Nanobody variants against a PqqD family protein from Tistrella

The binder covers a set of beta strands and the side of a neighbouring helix on its target, a PqqD family protein from Tistrella. This surface mixes aliphatic and aromatic side chains with several acidic ones. The binder is a nanobody (VHH) of 123 residues. All structures and binding outcomes here are computational estimates, and none has been measured.

Target sequence: MPITPETTVTRNDDLMIAEIDGEVVLMHVDKGNYYGLDQIGSDIWERMAGPVSVADLHAALVADYEGDAEEIRADLMELLERMAEHDLVRVAA

Starting binder sequence: EVQLLESGGGEVQPGGSLRLSCAASGFSSSRIILSWYRQAPGKQREWVSTIIGDTYKFYAESVKGRFTISRDNAKNTLYLQMSSLRAEDTAVYYCAKGKIKTAPLAIIPPDYWGQGTLVTVKP

Predicted structure:
Amino acid sequence: MPITPETTVTRNDDLMIAEIDGEVVLMHVDKGNYYGLDQIGSDIWERMAGPVSVADLHAALVADYEGDAEEIRADLMELLERMAEHDLVRVAA
Amino acid sequence: EVQLLESGGGEVQPGGSLRLSCAASGFSSSRIILSWYRQAPGKQREWVSTIIGDTYKFYAESVKGRFTISRDNAKNTLYLQMSSLRAEDTAVYYCAKGKIKTAPLAIIPPDYWGQGTLVTVKP
Repeated sequence: MPITPETTVTRNDDLMIAEIDGEVVLMHVDKGNYYGLDQIGSDIWERMAGPVSVADLHAALVADYEGDAEEIRADLMELLERMAEHDLVRVAA
Repeated sequence: EVQLLESGGGEVQPGGSLRLSCAASGFSSSRIILSWYRQAPGKQREWVSTIIGDTYKFYAESVKGRFTISRDNAKNTLYLQMSSLRAEDTAVYYCAKGKIKTAPLAIIPPDYWGQGTLVTVKP
């Protein structure tokens, strides 16, 4: 499913979550696959504690980070697409 | 170089206890993920338990409440304390290690596996 600004992103409920030195580690229940997020990826993960639109995530990141808004959007979109590919998040229109 | 050596397997009666150890040769890091897997005869290897850092401990549903994972960082040793053992716990038990990598999203497969230690719970 393509991700757009109107897409709502929700964490997959079937994950075990750890935090080491401010960085999130995710694991699928009963599968043993692990995924690590760096500091920015971990911040984005924390902002998805409840369902949130891509547009709202982007706006929050632009407000809180220094950087070009289009670069932030492109990086956010790439990360969300990879998370969806690995079943770490669920997406809905 | 990292090598993983399991020990502590053996035969035990139902309801009994065993403690498995996994010694790492080489160096250790606080940013490692340590796991126990098991493989019964004729079955696929299945995940048993994982420890991340010192405090995040996760267990397969089939072993919750009976198995406890821990680690001793000074000795570079991973432990699995098994209690209330059942016949279905009979398997070769493997320790496995992965290292947390810094990236926006990093996939962390187990990089190193031990040779295994056999646990037999008598019928």

Numbering runs sequentially along each chain, with no antibody scheme. Target residues are always labelled as such, and all others are the binder's. Each trial makes one change to the parent sequence, meaning the best design up to that point.

Trial 1 is L105Q, in CDR3. Carrying it, the binder is predicted to attach less firmly. L105 nestles among target Y35, L37, R82, M83 and L88, with a backbone hydrogen bond to target R82. The glutamine variant cannot be placed reliably, but a polar amide probably suits this largely nonpolar pocket between strand and helix poorly.

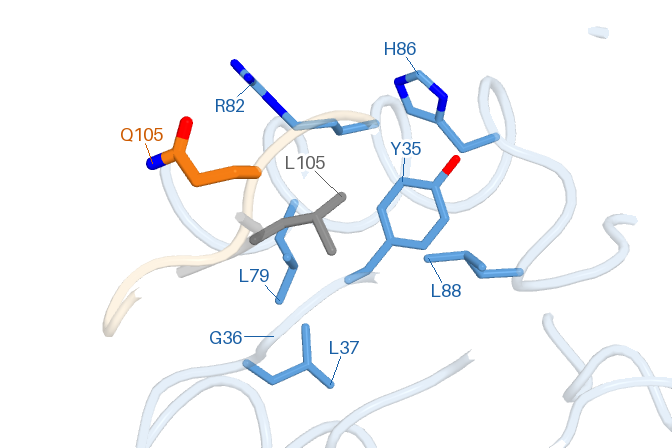
L105Q near target Y35, L37, R82 and L88, with the old side chain in gray, the new one in orange and target residues in blue. The close-ups each come from a single predicted structure, whose polar contacts are dashed; the discussion ignores those that don't recur across predictions.

Trial 2 is T50K, in CDR2. The variant's predicted affinity decreases. T50 lies against target M27 and Y34 and hydrogen bonds to the latter. The modelled arrangement with lysine is uncertain, though a long, charged side chain is plausibly hard to fit where threonine sits.

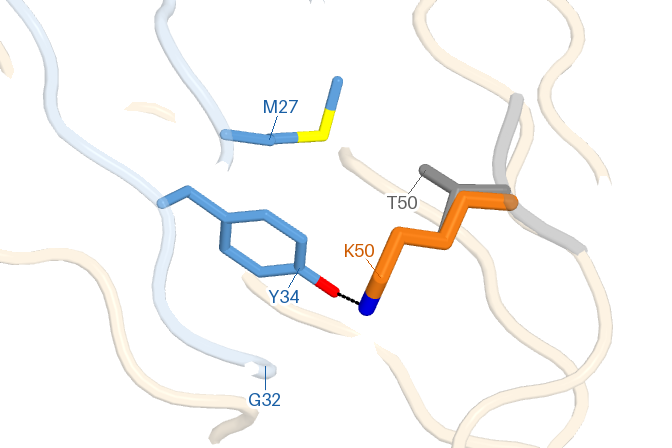
T50K beside target M27, G32 and Y34.

Trial 3 is Y56M, also in CDR2. Relative to the parent sequence, it weakens the modelled association. Y56 rests along target A18, E19 and I20 and hydrogen bonds to the backbone of target E19. Methionine has neither the ring nor the hydroxyl, and no dependable structure shows what it does instead.

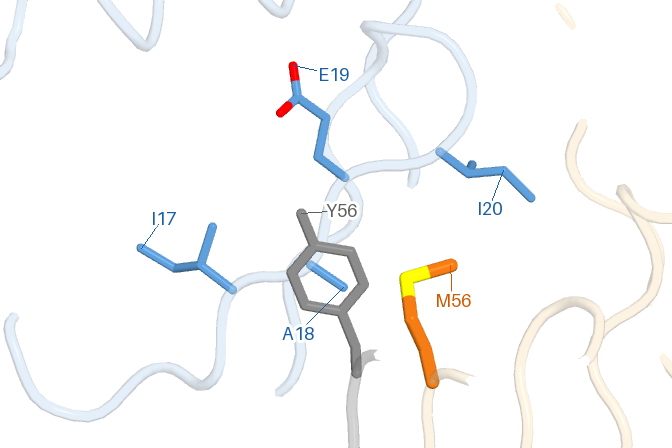
Y56M beside target I17, A18, E19 and I20.

Trial 4 is Y56N. With this change, the binder is expected to attach about as firmly. Of the tyrosine's contacts, asparagine retains only target A18, and I100 loses touch with target I20. The contacts do not explain why these losses cost so little. The parent sequence keeps Y56.

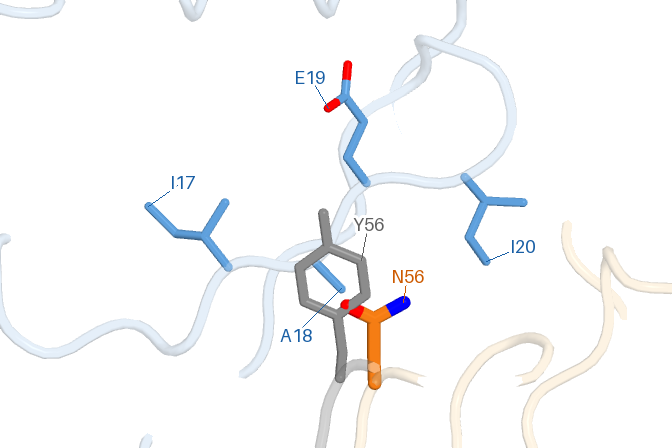
Y56N beside target I17, A18, E19 and I20.

Trial 5 is A103G, in CDR3. Computed affinity increases, and the change is carried forward. Both residues form a backbone-to-backbone hydrogen bond with target D38. With glycine, neighbouring T102 gains a hydrogen bond to target E23 and packing against target E23 and G36, although I100 leaves target I20. Glycine's wider range of backbone angles may let the loop settle closer.

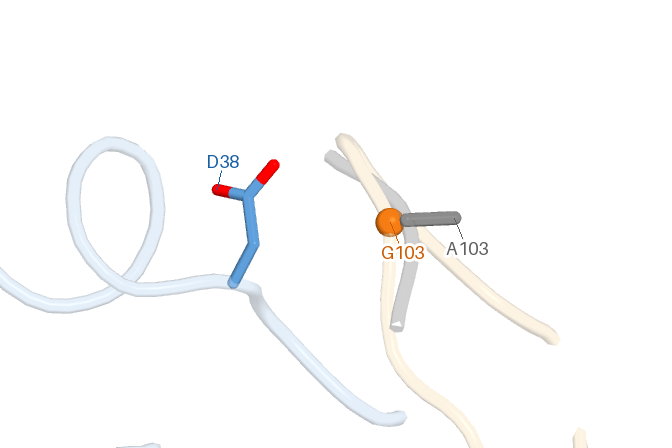
A103G next to target D38.

Trial 6 is T55V, in CDR2. Compared with the parent sequence, it leaves the predicted association about the same and is not kept. Neither residue touches the target consistently, so exchanging a hydroxyl for a methyl probably matters little. A new contact between I107 and target N33 brings no evident benefit.

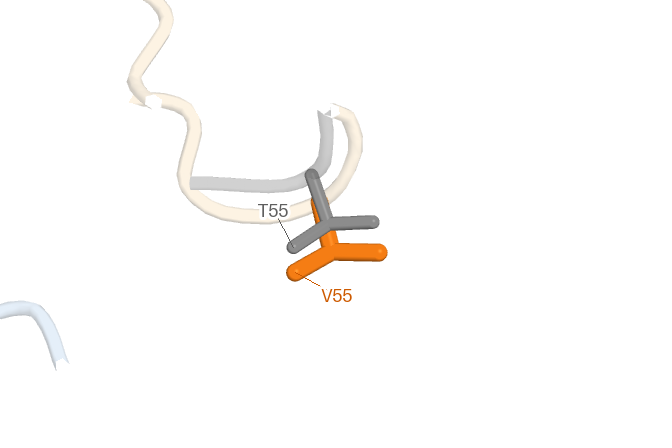
T55V, with no target residue close enough to draw.

Trial 7 is G103R. Carrying arginine here, the binder is predicted to hold less firmly. The backbone bond to target D38 survives, but no salt bridge forms with that acid. T102 loses its hydrogen bond to target E23, which may outweigh new packing of T50 against target M27 and F58 against target A18.

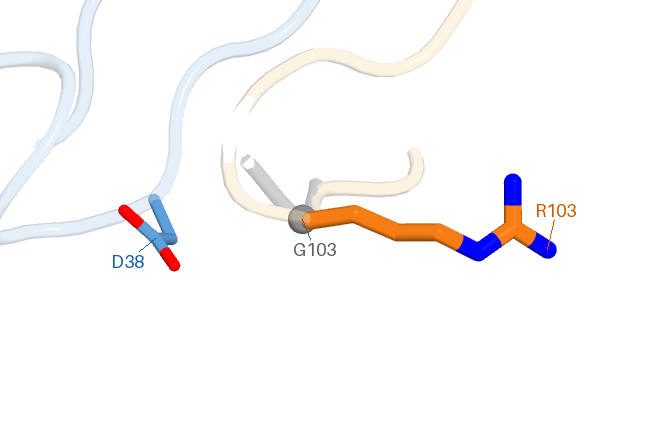
G103R next to target D38.

Trial 8 is Y56L. The variant's modelled affinity falls. Leucine only grazes target A18, E19 and I20 and cannot make the tyrosine's hydrogen bond, while F58 replaces I52 against target A18. Since methionine also does worse and asparagine is tolerated, this position may prefer a side chain with a polar, hydrogen-bonding group.

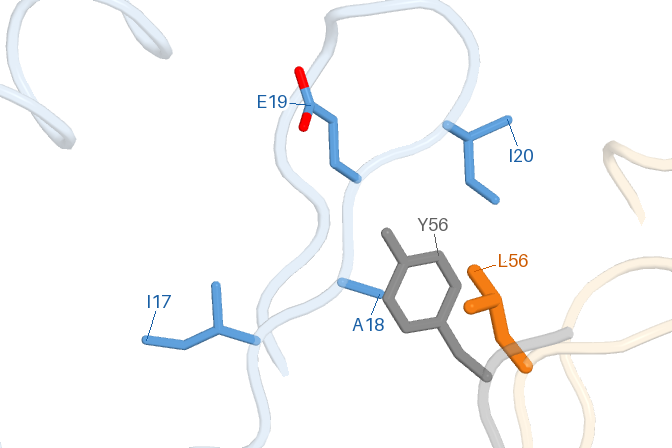
Y56L beside target I17, A18, E19 and I20.

Trial 9 is G103H. Relative to the parent sequence, it weakens the computed association. Histidine loses the backbone bond to target D38 and merely brushes target G36, D38 and R82. I108 gains contact with target Y35, but T102 again loses its hydrogen bond to target E23. Alanine, arginine and histidine together suggest that a side chain at 103 disturbs the loop's fit.

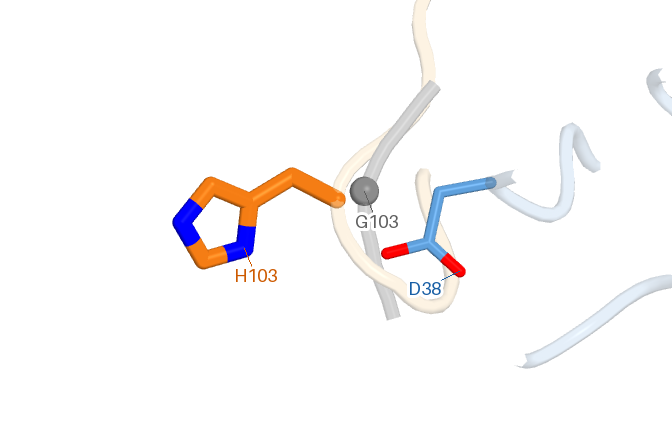
G103H next to target D38.

Trial 10 is G53A, in CDR2. With it, the binder is expected to attach with similar firmness, and G53 stays. Either residue makes only glancing contact with target I20. The added methyl appears tolerated, even though I52 no longer rests on target A18.

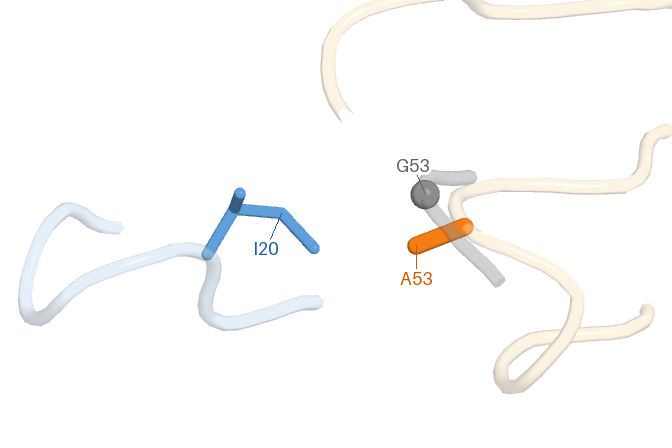
G53A near target I20.

Trial 11 is G98A, near the start of CDR3. Predicted affinity rises, and the change joins the parent sequence. Neither residue has a lasting target contact, but I108 gains packing against target Y35. Alanine restricts the backbone more than glycine does, so it may help indirectly by steadying the base of the loop.

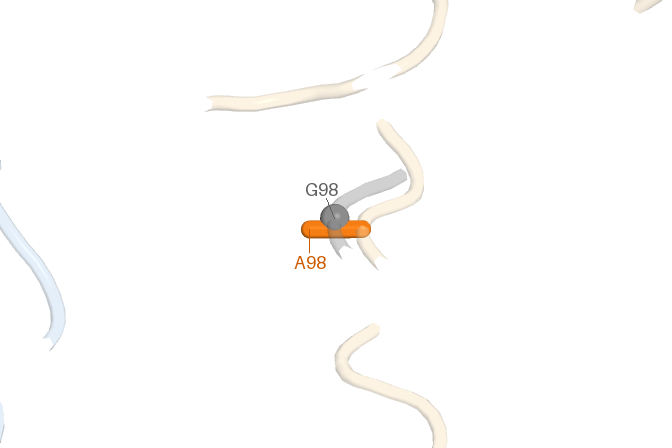
G98A, with no target residue close enough to draw.

Trial 12 is A106Q, in CDR3. Against the parent sequence, it weakens the modelled association. The backbone bond to target G36 persists, but R31 loses its salt bridge with target D21, and T102 its packing against target E23 and G36. The longer side chain may shift the surrounding loops while adding no contact of its own.

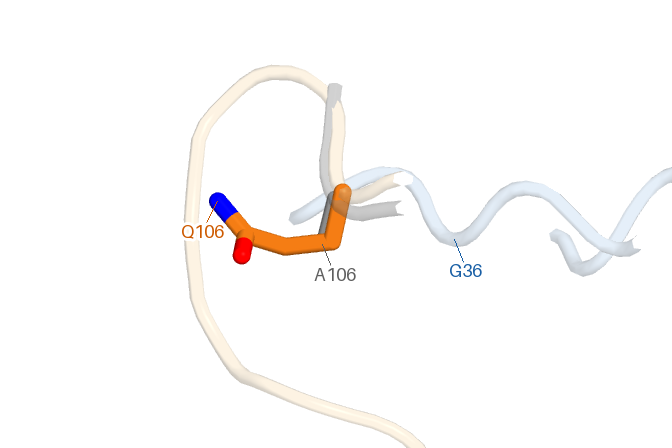
A106Q next to target G36.

Trial 13 is F58Y, in CDR2. Carrying it, the binder is predicted to attach less firmly. Tyrosine keeps the ring's contact with target M16 and adds a hydrogen bond to the backbone of target I17, so the contacts do not explain the result. One possibility is that stripping water from the hydroxyl costs more than the bond returns.

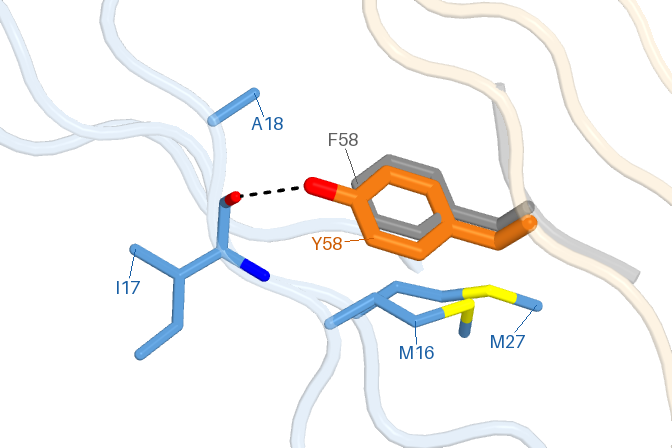
F58Y among target M16, I17, A18 and M27.

Trial 14 is P110I, late in CDR3. The variant's computed affinity increases, and it becomes the parent sequence. Neither residue contacts the target steadily, and S35 loses its hydrogen bond to target Y34, which leaves the gain unexplained by contacts. Removing proline's backbone constraint might let the loop sit more comfortably.

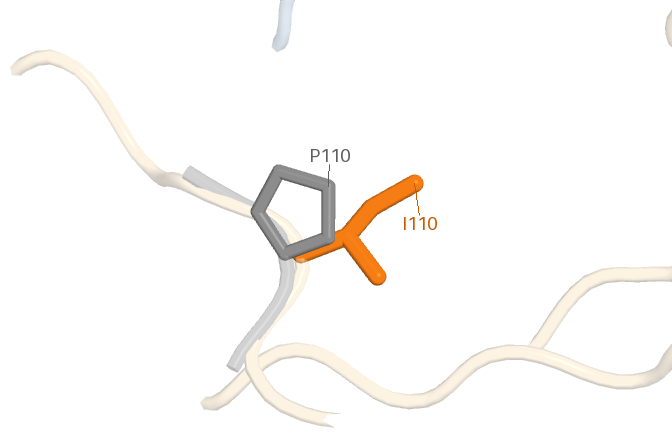
P110I, with no target residue close enough to draw.

Trial 15 is I108Q, in CDR3. Relative to the parent sequence, it greatly weakens the predicted association. Glutamine keeps the backbone bond and packing with target Y34 but gives up target Y35. T50 also loses its hydrogen bond to target Y34, and T102 its contact with target D38. New contacts from S35 and A98 to target Y34, and from W47 to target M16, do not compensate. These aromatic target residues seem to need a hydrophobic partner at 108.

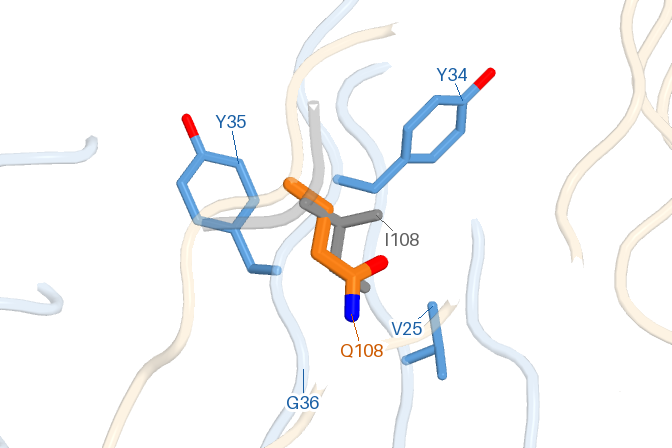
I108Q among target V25, Y34, Y35 and G36.

Trial 16 is P104H, in CDR3. With this change, the binder is expected to hold less firmly. Proline only skims target L37, D38 and L79, whereas histidine leans on target L79 and hydrogen bonds to its backbone. However, W47 parts from target V29 and T102 from target D38. Proline's value may lie in shaping the turn before L105.

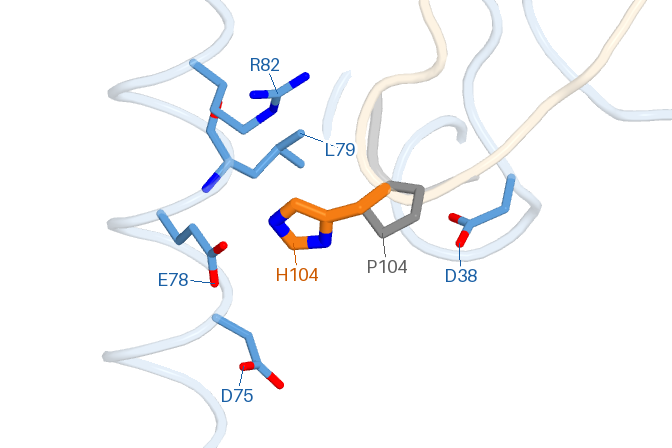
P104H near target D38, D75, E78, L79 and R82.

Trial 17 is K101N, in CDR3. Modelled affinity is roughly maintained, and K101 stays. Both residues scarcely reach target G36 and no other contact changes, suggesting that the positive charge contributes little here.

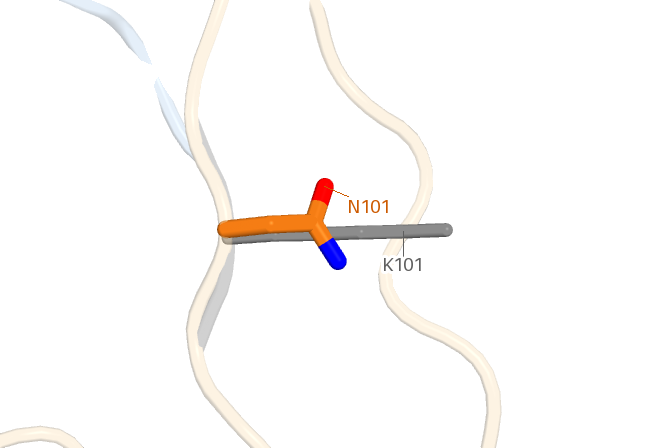
K101N, with no target residue close enough to draw.

Trial 18 is T50W. Compared with the parent sequence, it weakens the computed association. Tryptophan spreads across target M16, V25, M27 and Y34, and both Y37 and I110 gain contacts with target Y34. Yet threonine's hydrogen bond to that tyrosine disappears, and I52 leaves target A18. As with lysine, the side chain may be too large for the site.

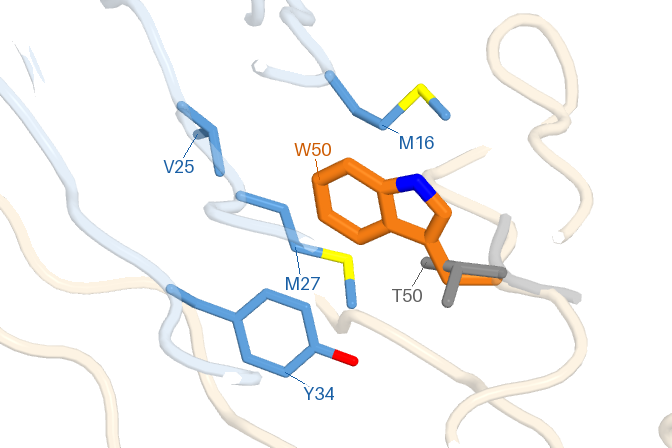
T50W among target M16, V25, M27 and Y34.

Trial 19 is I33L, in CDR1. Carrying it, the binder is predicted to attach about equally firmly, and I33 stays. Both isomers lie against target Y34 and probably offer similar nonpolar cover. Added hydrogen bonds from S35 to target Y34 and between the backbones of G103 and target G36 make no clear difference.

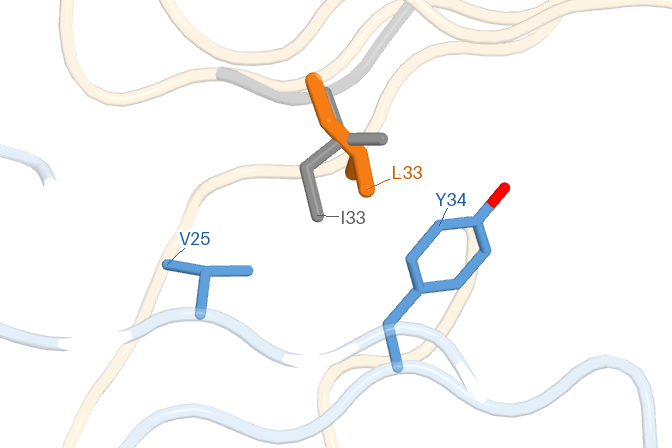
I33L beside target V25 and Y34.

The best design overall is G98A+A103G+P110I. It is predicted to bind far better than the starting sequence, and its interface is modelled with confidence. All three changes lie in CDR3 and none adds a steady side-chain contact of its own, which points to loop shape as their likely contribution.

Final binder sequence: EVQLLESGGGEVQPGGSLRLSCAASGFSSSRIILSWYRQAPGKQREWVSTIIGDTYKFYAESVKGRFTISRDNAKNTLYLQMSSLRAEDTAVYYCAKAKIKTGPLAIIPIDYWGQGTLVTVKP

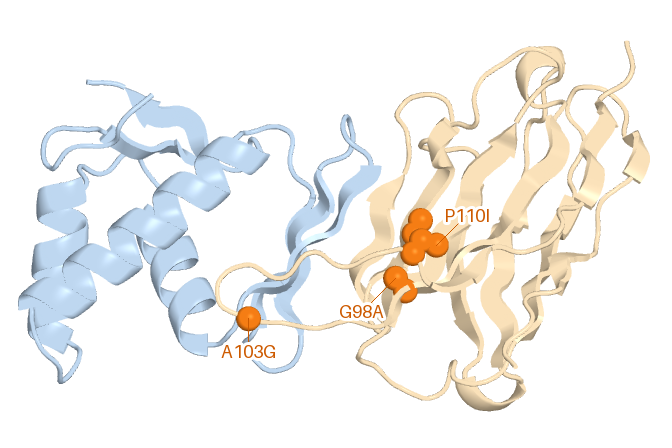
The whole final complex, with the target in pale blue, the binder in pale orange and the side chains that differ from the start as orange spheres.

For this target, the predictions favor a CDR3 whose backbone pairs with the target's, with G103, A106 and I108 bonding to target D38, G36 and Y34 respectively. Hydrophobic side chains anchor that pairing: L105 in the pocket between strand and helix, I108 against target Y34 and Y35, and the untested I107 against target Y35 and H86. Around them, the preferred residues are glycine at 103, proline at 104, alanine at 98 and 106, and isoleucine at 110. In CDR2, the predictions favor small, polar threonine at 50, tyrosine or asparagine at 56, and phenylalanine at 58, while 33 in CDR1 accepts isoleucine or leucine. The target's acidic edge is met by two positions that are never varied, R31 at target D21 and E23, and T102 at target E23.

The predictions disfavor polar amides at 105 and 108, bulky residues at 50, 103 and 106, and leucine or methionine at 56. Extra contacts alone are a poor guide, since tryptophan at 50, tyrosine at 58 and histidine at 104 each add some and still lower the predicted affinity.